Engineer: The target is a bacterial N-acetyltransferase of the RimJ/RimL family. Its site is a largely helical surface with adjoining strands and loops.

Target sequence: MSSYLETHRLRLRQWQVTDLSGLRALCTDAKVMEFFPAPLQEREILAFYQRHQAAIGERGFGFWAVERKDCGEFIGFVGLNAPRFDAHFVPCLEIGWRLLPDAWGQGFATEAANACLQFGFDRLGADEIVSFTARVNKRSQAVMQRIGMQTSDADDFEHPLVAVGDRLRPHVLYRKRAPAL

Starting minibinder, 71 residues: GYKYNWDDPEELARDFERDAVRLLDLARENEGSERGDAIVRELDALLKSPDGRYLLEYMQRVLGFRLFYEF

A model of the two together, with the target as the first chain:
Amino acid sequence: MSSYLETHRLRLRQWQVTDLSGLRALCTDAKVMEFFPAPLQEREILAFYQRHQAAIGERGFGFWAVERKDCGEFIGFVGLNAPRFDAHFVPCLEIGWRLLPDAWGQGFATEAANACLQFGFDRLGADEIVSFTARVNKRSQAVMQRIGMQTSDADDFEHPLVAVGDRLRPHVLYRKRAPAL
Amino acid sequence: GYKYNWDDPEELARDFERDAVRLLDLARENEGSERGDAIVRELDALLKSPDGRYLLEYMQRVLGFRLFYEF
């Protein structure tokens, strides 16, 4: 059974093939990709789609496709993932998001991310959920703060998949622990 | 019919990518029509096929590319 999350304004749902046009737009938009080293190539977009479609179908979670309830439009993705790179905080459960620019400034990332945190703590039994981004990405850090995540300088890291010397290589890590019962 | 050269994994991955992208473009060009709906079903079937699932897994694991969103 596919997993769905709903919020006041959003549905976080299984990927459908008609989302691929929106995902391509998301992963090649210069504003969206400002804090990522390069736009995604077509094969990377297809692999992302397949990976998260499979994850949601098989495990009940992943980076969900996000649509607005009022118009049915795809606006990006929000969800949970286990990153595969080497870092001091891996293995972990991460929360991440990426929305099309027309969806920015409306509280959608915060709204969806809060639902994902609740799912991760309540349904998956996670003790902690993390999020990370380039130090220069202030927009994503603001969302991390709004959803109640906290950061410490001791957790700062250099992302191993970003070239040495790149302005995007310094990263910050935010954490949120499961609420006490 | 899609024909893939299983003797060369890089060529196979490129041919699969070409086919999937072409169907995606055709689906967009025909949006809102019965032909467009059929193309969407064809694309979905290609991506879910055993070959399509294998090739996408292969591209993620064996060709060594990293999805940017994973960091």
């Amino acid at each position: 059974m596919s997993s769905y999350l709903e919020t006041h304004r959003l549905r976080l749902r299984q990927w459908q093939v008609t989302d691929l046009s929106g995902l391509r737009a998301l992963c090649t938009d210069a504003k969206v990709m400002e804090f990522f080293p390069a736009p995604l190539q077509e094969r990377e977009i297809l692999a992302f789609y397949q990976r998260h479609q499979a994850a949601i179908g098989e495990r009940g979670f992943g980076f969900w496709a996000v649509e607005r309830k009022d118009c049915g439009e795809f606006i990006g993705f929000v969800g949970l993932n286990a990153p595969r790179f080497d870092a001091h905080f891996v293995p972990c459960l991460e929360i991440g998001w990426r929305l099309l620019p027309d969806a920015w400034g409306q509280g959608f990332a915060t709204e969806a991310a809060n639902a994902c945190l609740q799912f991760g703590f309540d349904r998956l039994g996670a003790d902690e959920i993390v999020s990370f981004t380039a130090r220069v990405n202030k927009r994503s850090q603001a969302v991390m703060q709004r959803i109640g995540m906290q950061t410490s300088d001791a957790d700062d890291f250099e992302h191993p998949l970003v070239a040495v010397g790149d302005r995007l290589r310094p990263h910050v890590l935010y954490r949120k622990r499961a609420p006490a019962l | 019919g899609y024909k893939y050269n299983w003797d060369d994994p890089e060529e196979l991955a490129r041919d699969f990518e070409r086919d999937a992208v072409r169907l995606l473009d055709l689906a967009r060009e025909n949006e809102g029509s019965e032909r467009g709906d059929a193309i969407v079903r064809e694309l979905d079937a290609l991506l879910k096929s055993p070959d399509g699932r294998y090739l996408l897994e292969y591209m993620q694991r064996v060709l060594g590319f990293r999805l940017f969103y994973e960091f």

Analyst: The structures and binding effects discussed here are inferred by computation, not measured. Each variant is compared with the baseline, the best design so far.

Engineer: What does Q60->K do in binder helix 3?

Analyst: It is predicted to diminish binding. Q60 rests against target A47 and hydrogen-bonds to its backbone. The lysine variant cannot be placed reliably, so its contacts are unknown.

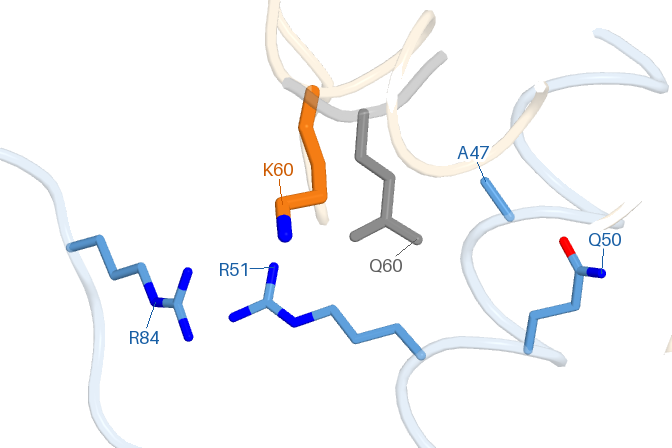
Q60->K near target A47, Q50 and R51, with the old side chain gray, the new one orange and target residues blue. The close-ups each come from a single predicted structure, whose polar contacts are dashed; only those that persist from model to model count as bonds in the text.

Engineer: And E17->K, in helix 1?

Analyst: Predicted binding diminishes sharply. E17 lies against target E42 and R43 and hydrogen-bonds to the R43 backbone. No dependable pose emerges with lysine, whose positive charge may be unwelcome beside that arginine.

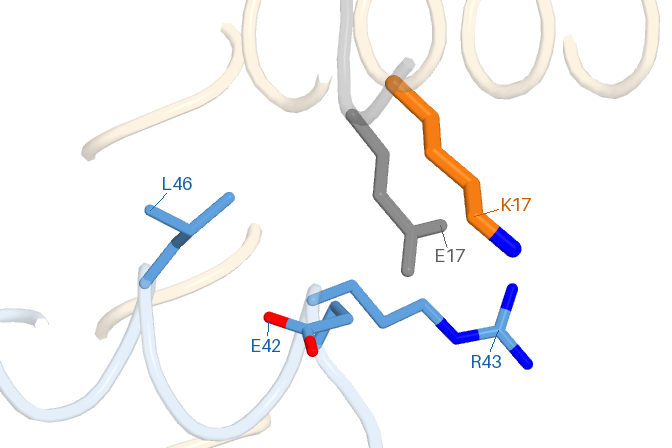
E17->K, laid onto the earlier pose, near target E42, R43 and L46.

Engineer: What about R28->E, further along that helix?

Analyst: This is predicted to boost binding greatly, and it becomes the baseline. R28 touches target S21 but sits near the like charge of target R24. Glutamate keeps the S21 contact, adds a hydrogen bond to it and forms a salt bridge with R24. Turning repulsion into attraction probably outweighs the packing lost at binder E17 and V40.

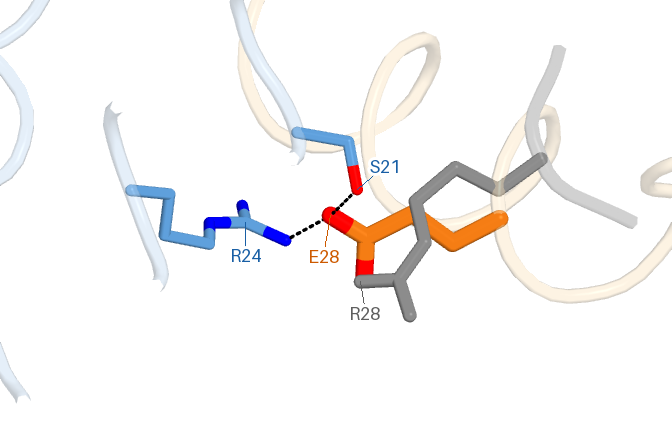
R28->E beside target S21 and R24.

Engineer: How does Q60->K fare on this baseline?

Analyst: Here it is predicted to diminish binding greatly. Q60 now leans on target R51, so charge repulsion is plausible, though the variant again lacks a reliable pose.

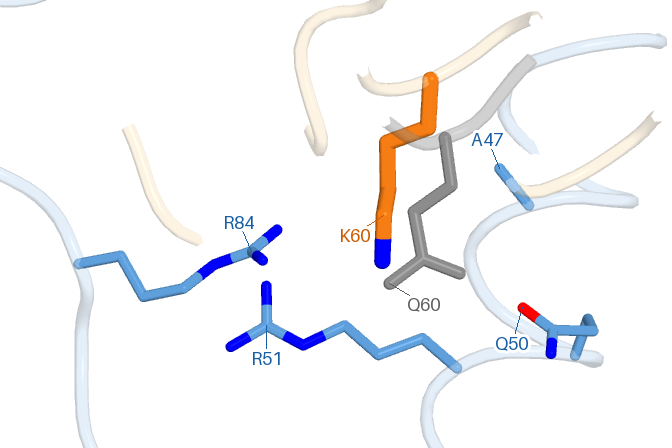
Q60->K with target A47, Q50, R51 and R84.

Engineer: What follows from L43->F, in helix 2?

Analyst: Modelled binding diminishes steeply. Leucine sits against target V17, and the larger, stiffer ring may not fit there. The variant's placement is too uncertain to confirm that.

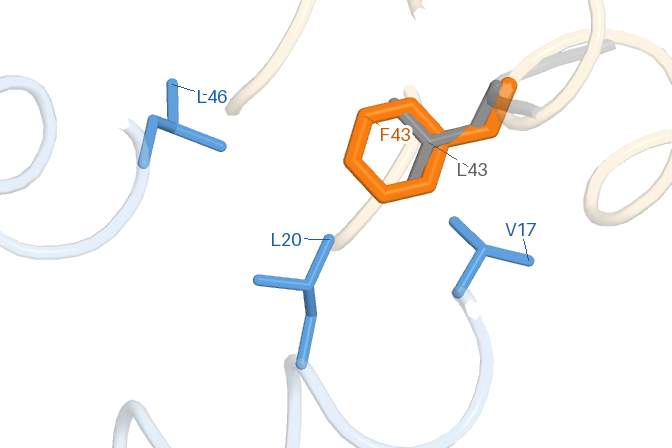
L43->F near target V17, L20 and L46.

Engineer: And L24->E in helix 1 together with F68->Y in helix 4?

Analyst: The pair is predicted to diminish binding greatly, and it yields no trustworthy pose. L24 nestles against target L20, S21 and R24, while F68 only grazes target L161. Putting a charge into the leucine's packed position could be costly, but neither replacement is tested alone.

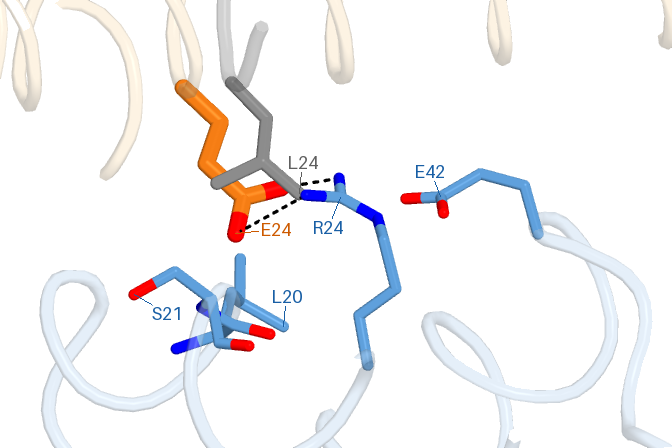
L24->E among target L20, S21 and R24.

Engineer: What about F65->D with E70->W, both in helix 4?

Analyst: Together they are predicted to boost binding, and both are carried forward. F65 has no stable partner, whereas aspartate meets target R84, a suitable neighbour for an acid. Position 70 trades a salt bridge with target R51 for packing against target P37 and L40, and binder F71 gains contact with target F48. The credit belongs to the pair.

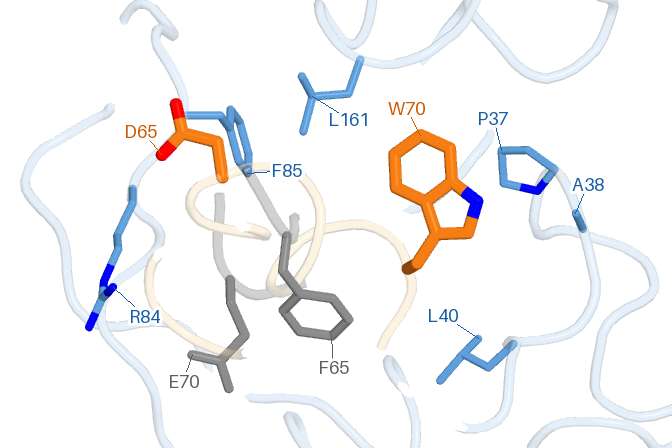
F65->D and E70->W near target P37, L40 and R84, with the old binder laid onto the new pose.

Engineer: What does V40->M do in helix 2?

Analyst: Predicted binding stays about level, so valine remains. Methionine reaches target V17 and T18, which valine only brushes, and packing increases elsewhere too. The contacts do not explain why this brings no benefit.

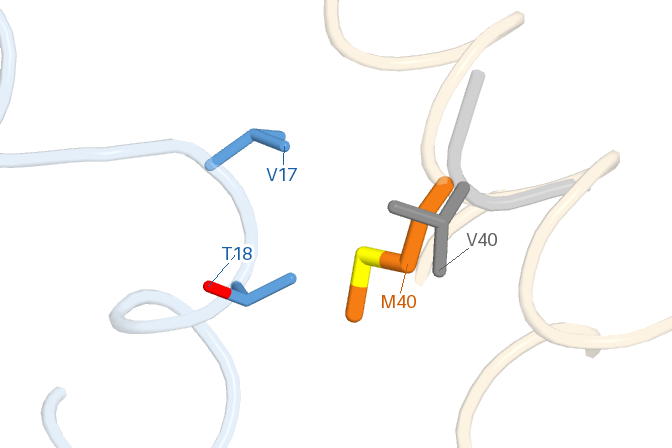
V40->M beside target V17 and T18.

Engineer: And E17->W?

Analyst: It is predicted to diminish binding severely. In this baseline E17 has both a backbone hydrogen bond and a salt bridge to target R43, and tryptophan keeps only packing there. The pose shifts, binder E10 loses its own salt bridge to R43, and binder L24 and L56 lose some packing. Bulk seems a poor substitute for those polar bonds.

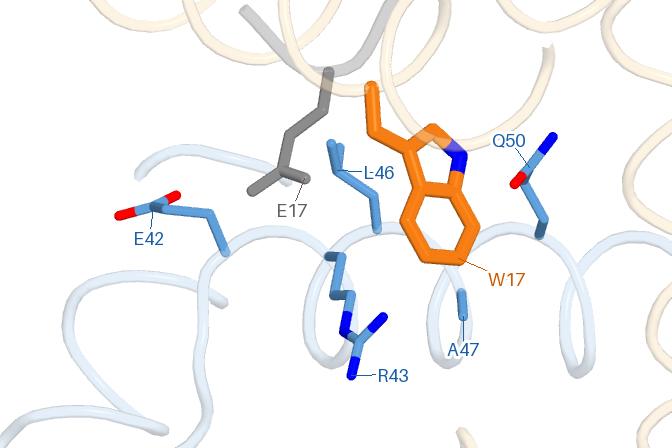
E17->W near target E42, R43 and L46.

Engineer: How does L67->Q, in helix 4, compare?

Analyst: Binding is expected to be much the same, and the baseline stands. Leucine contacts target A47, F48 and R51, while glutamine concentrates on R51 and hydrogen-bonds to it. The polar gain may offset the lost hydrophobic contact.

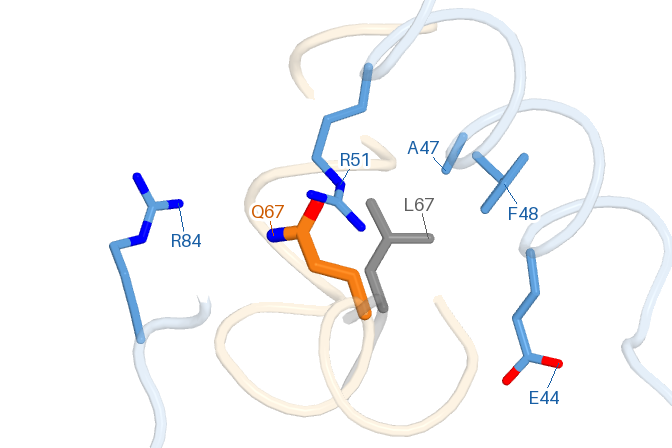
L67->Q with target A47, F48 and R51.

Engineer: What about E10->D and E17->R together, in helix 1?

Analyst: They diminish predicted binding greatly. Both glutamates form salt bridges with target R43. The shorter D10 holds no lasting contact, and R17 still touches R43 but brings a like charge and loses the hydrogen bond. Losing the acidic grip on that arginine is the likely cause, though each replacement's share is unknown.

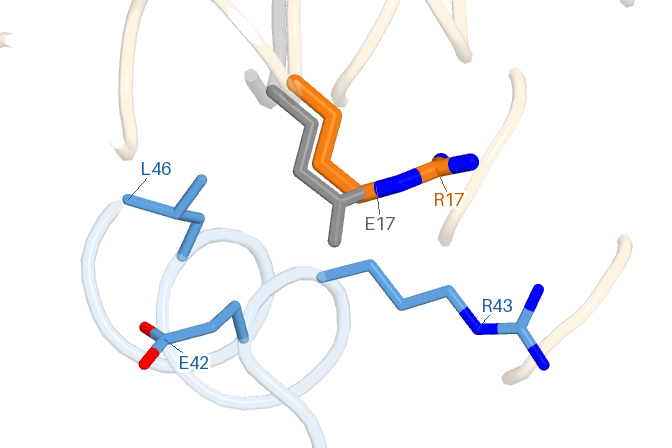
E17->R beside target E42, R43 and L46.

Engineer: And L55->F, in helix 3?

Analyst: That is predicted to boost binding, and it joins the baseline. Leucine makes no consistent contact, but phenylalanine lies against target R43 and L46. The broad ring probably covers the leucine and the arginine's nonpolar stem. Nearby packing rearranges, with binder A20 gaining contact with L46 as binder L56 and M59 lose it.

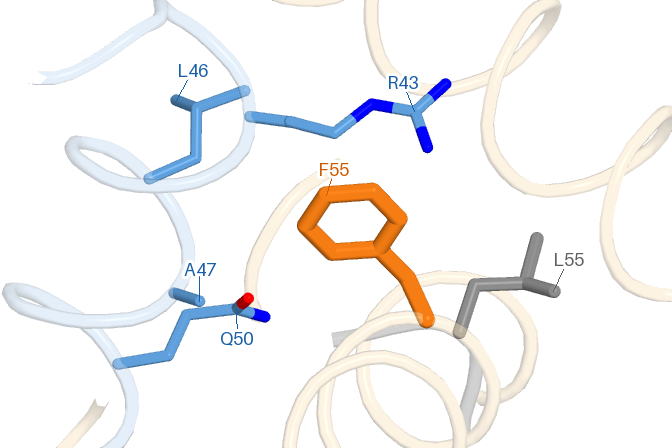
L55->F near target R43 and L46.

Engineer: What happens with W70->D?

Analyst: Little change in binding is predicted, so W70 stays. Tryptophan contacts target F36, P37 and L40 and has a backbone hydrogen bond with target R98. Aspartate instead touches and hydrogen-bonds to target H171. This suggests that the earlier paired gain does not require tryptophan.

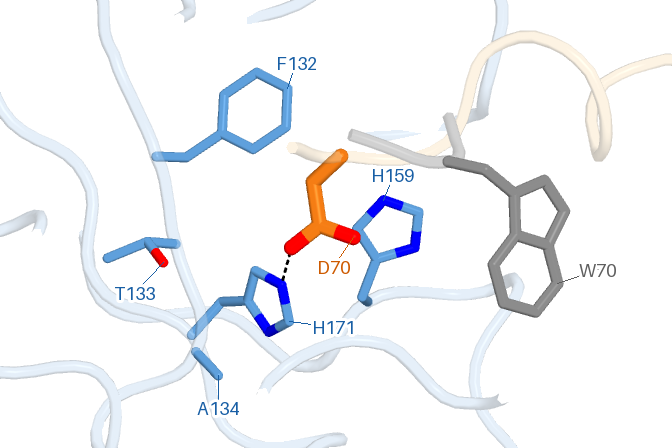
W70->D near target F132, H159 and H171, with the old binder laid onto the new pose.

Engineer: How about G36->F, in helix 2?

Analyst: It boosts predicted binding and is kept. Glycine has no side chain and no persistent target contact, while the ring reaches target T18. It plausibly adds buried surface without disturbing the other contacts.

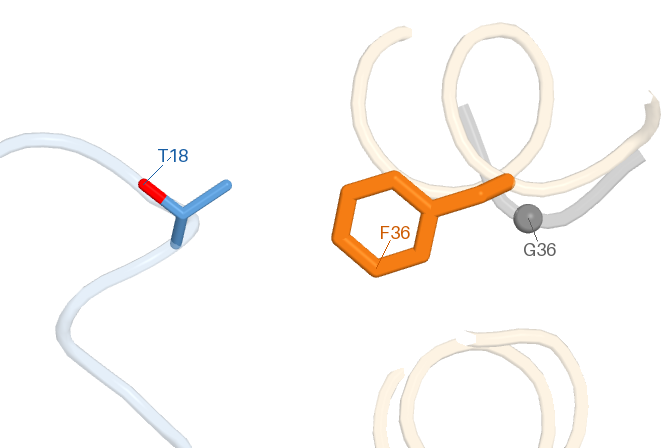
G36->F beside target T18.

Engineer: And E17->H?

Analyst: Histidine is predicted to diminish binding. It still sits against target E42 and R43, but the hydrogen bond and salt bridge to R43 disappear. Binder E10 also loses its bridge, and binder F55 loses contact with target L46. Packing alone again appears insufficient here.

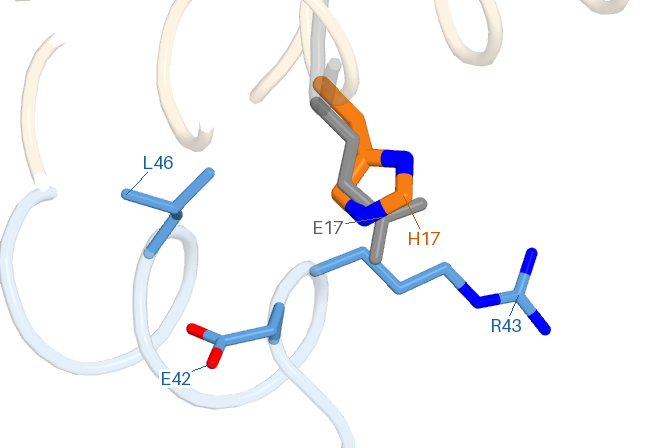
E17->H with target E42, R43 and L46.

Engineer: What does V21->K do in helix 1?

Analyst: It leaves modelled binding essentially unchanged and is not adopted. Both side chains rest against target E42. Lysine forms no salt bridge despite the opposite charge, which may be why it adds nothing.

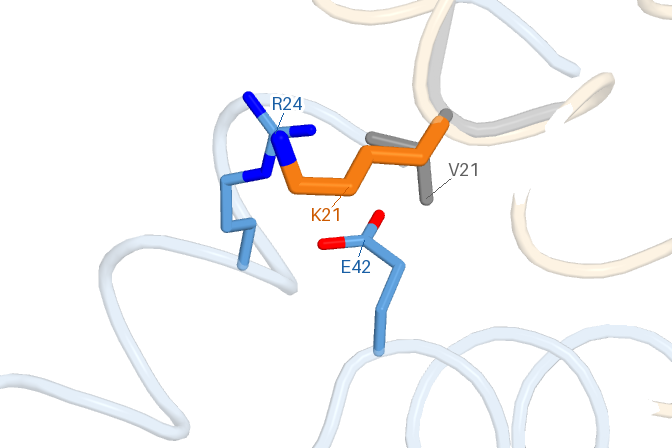
V21->K near target R24 and E42.

Engineer: And L67->N?

Analyst: Predicted binding holds steady, and leucine is retained. Leucine contacts target A47, whereas asparagine merely skims target L161. Together with the glutamine variant, this suggests that the leucine's packing is dispensable.

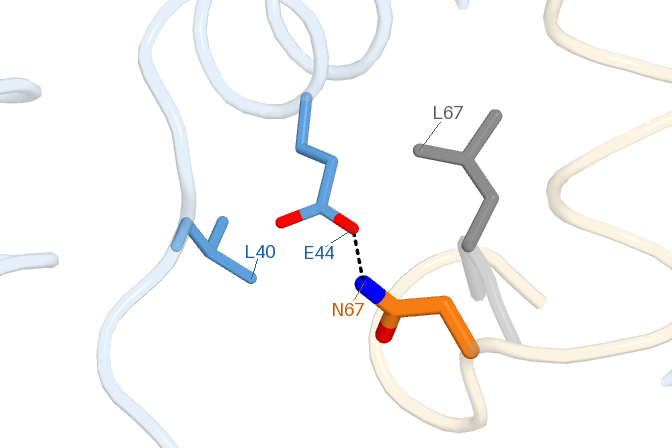
L67->N near target L40 and E44, with the old binder laid onto the new pose.

Engineer: Which design is best overall?

Analyst: The one carrying R28->E, G36->F, L55->F, F65->D and E70->W. It is predicted to bind far better than the start, with a confidently modelled interface.

Its sequence: GYKYNWDDPEELARDFERDAVRLLDLAEENEGSERFDAIVRELDALLKSPDGRYFLEYMQRVLGDRLFYWF

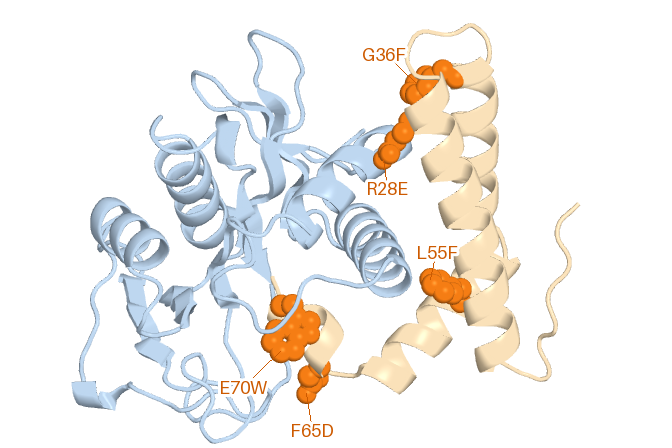
The whole final complex, with the target pale blue, the binder pale orange and side chains that differ from the start as orange spheres.

Engineer: So what does this target want from a binder?

Analyst: The predictions favor acids on binder helix 1 facing the target's arginines: E10 and E17 at R43, and D25 and E28 at R24. They also favor hydrophobic packing alongside, with binder L24 and L43 at the target's V17 and L20 patch, binder F55 against target R43 and L46, and binder F36 on target T18. Toward the binder's end, D65 pairs with target R84, and F71 settles among target L40, F48, F63 and F77, although no variant tests that phenylalanine. Binder positions 21, 40, 67 and 70 tolerate the single replacements tried.

The predictions disfavor positive charge at binder positions 17, 28 and 60, exchanging E17 for a ring, and enlarging L43 to phenylalanine. An acid at position 24 is suspect too, though it appears only in a pair.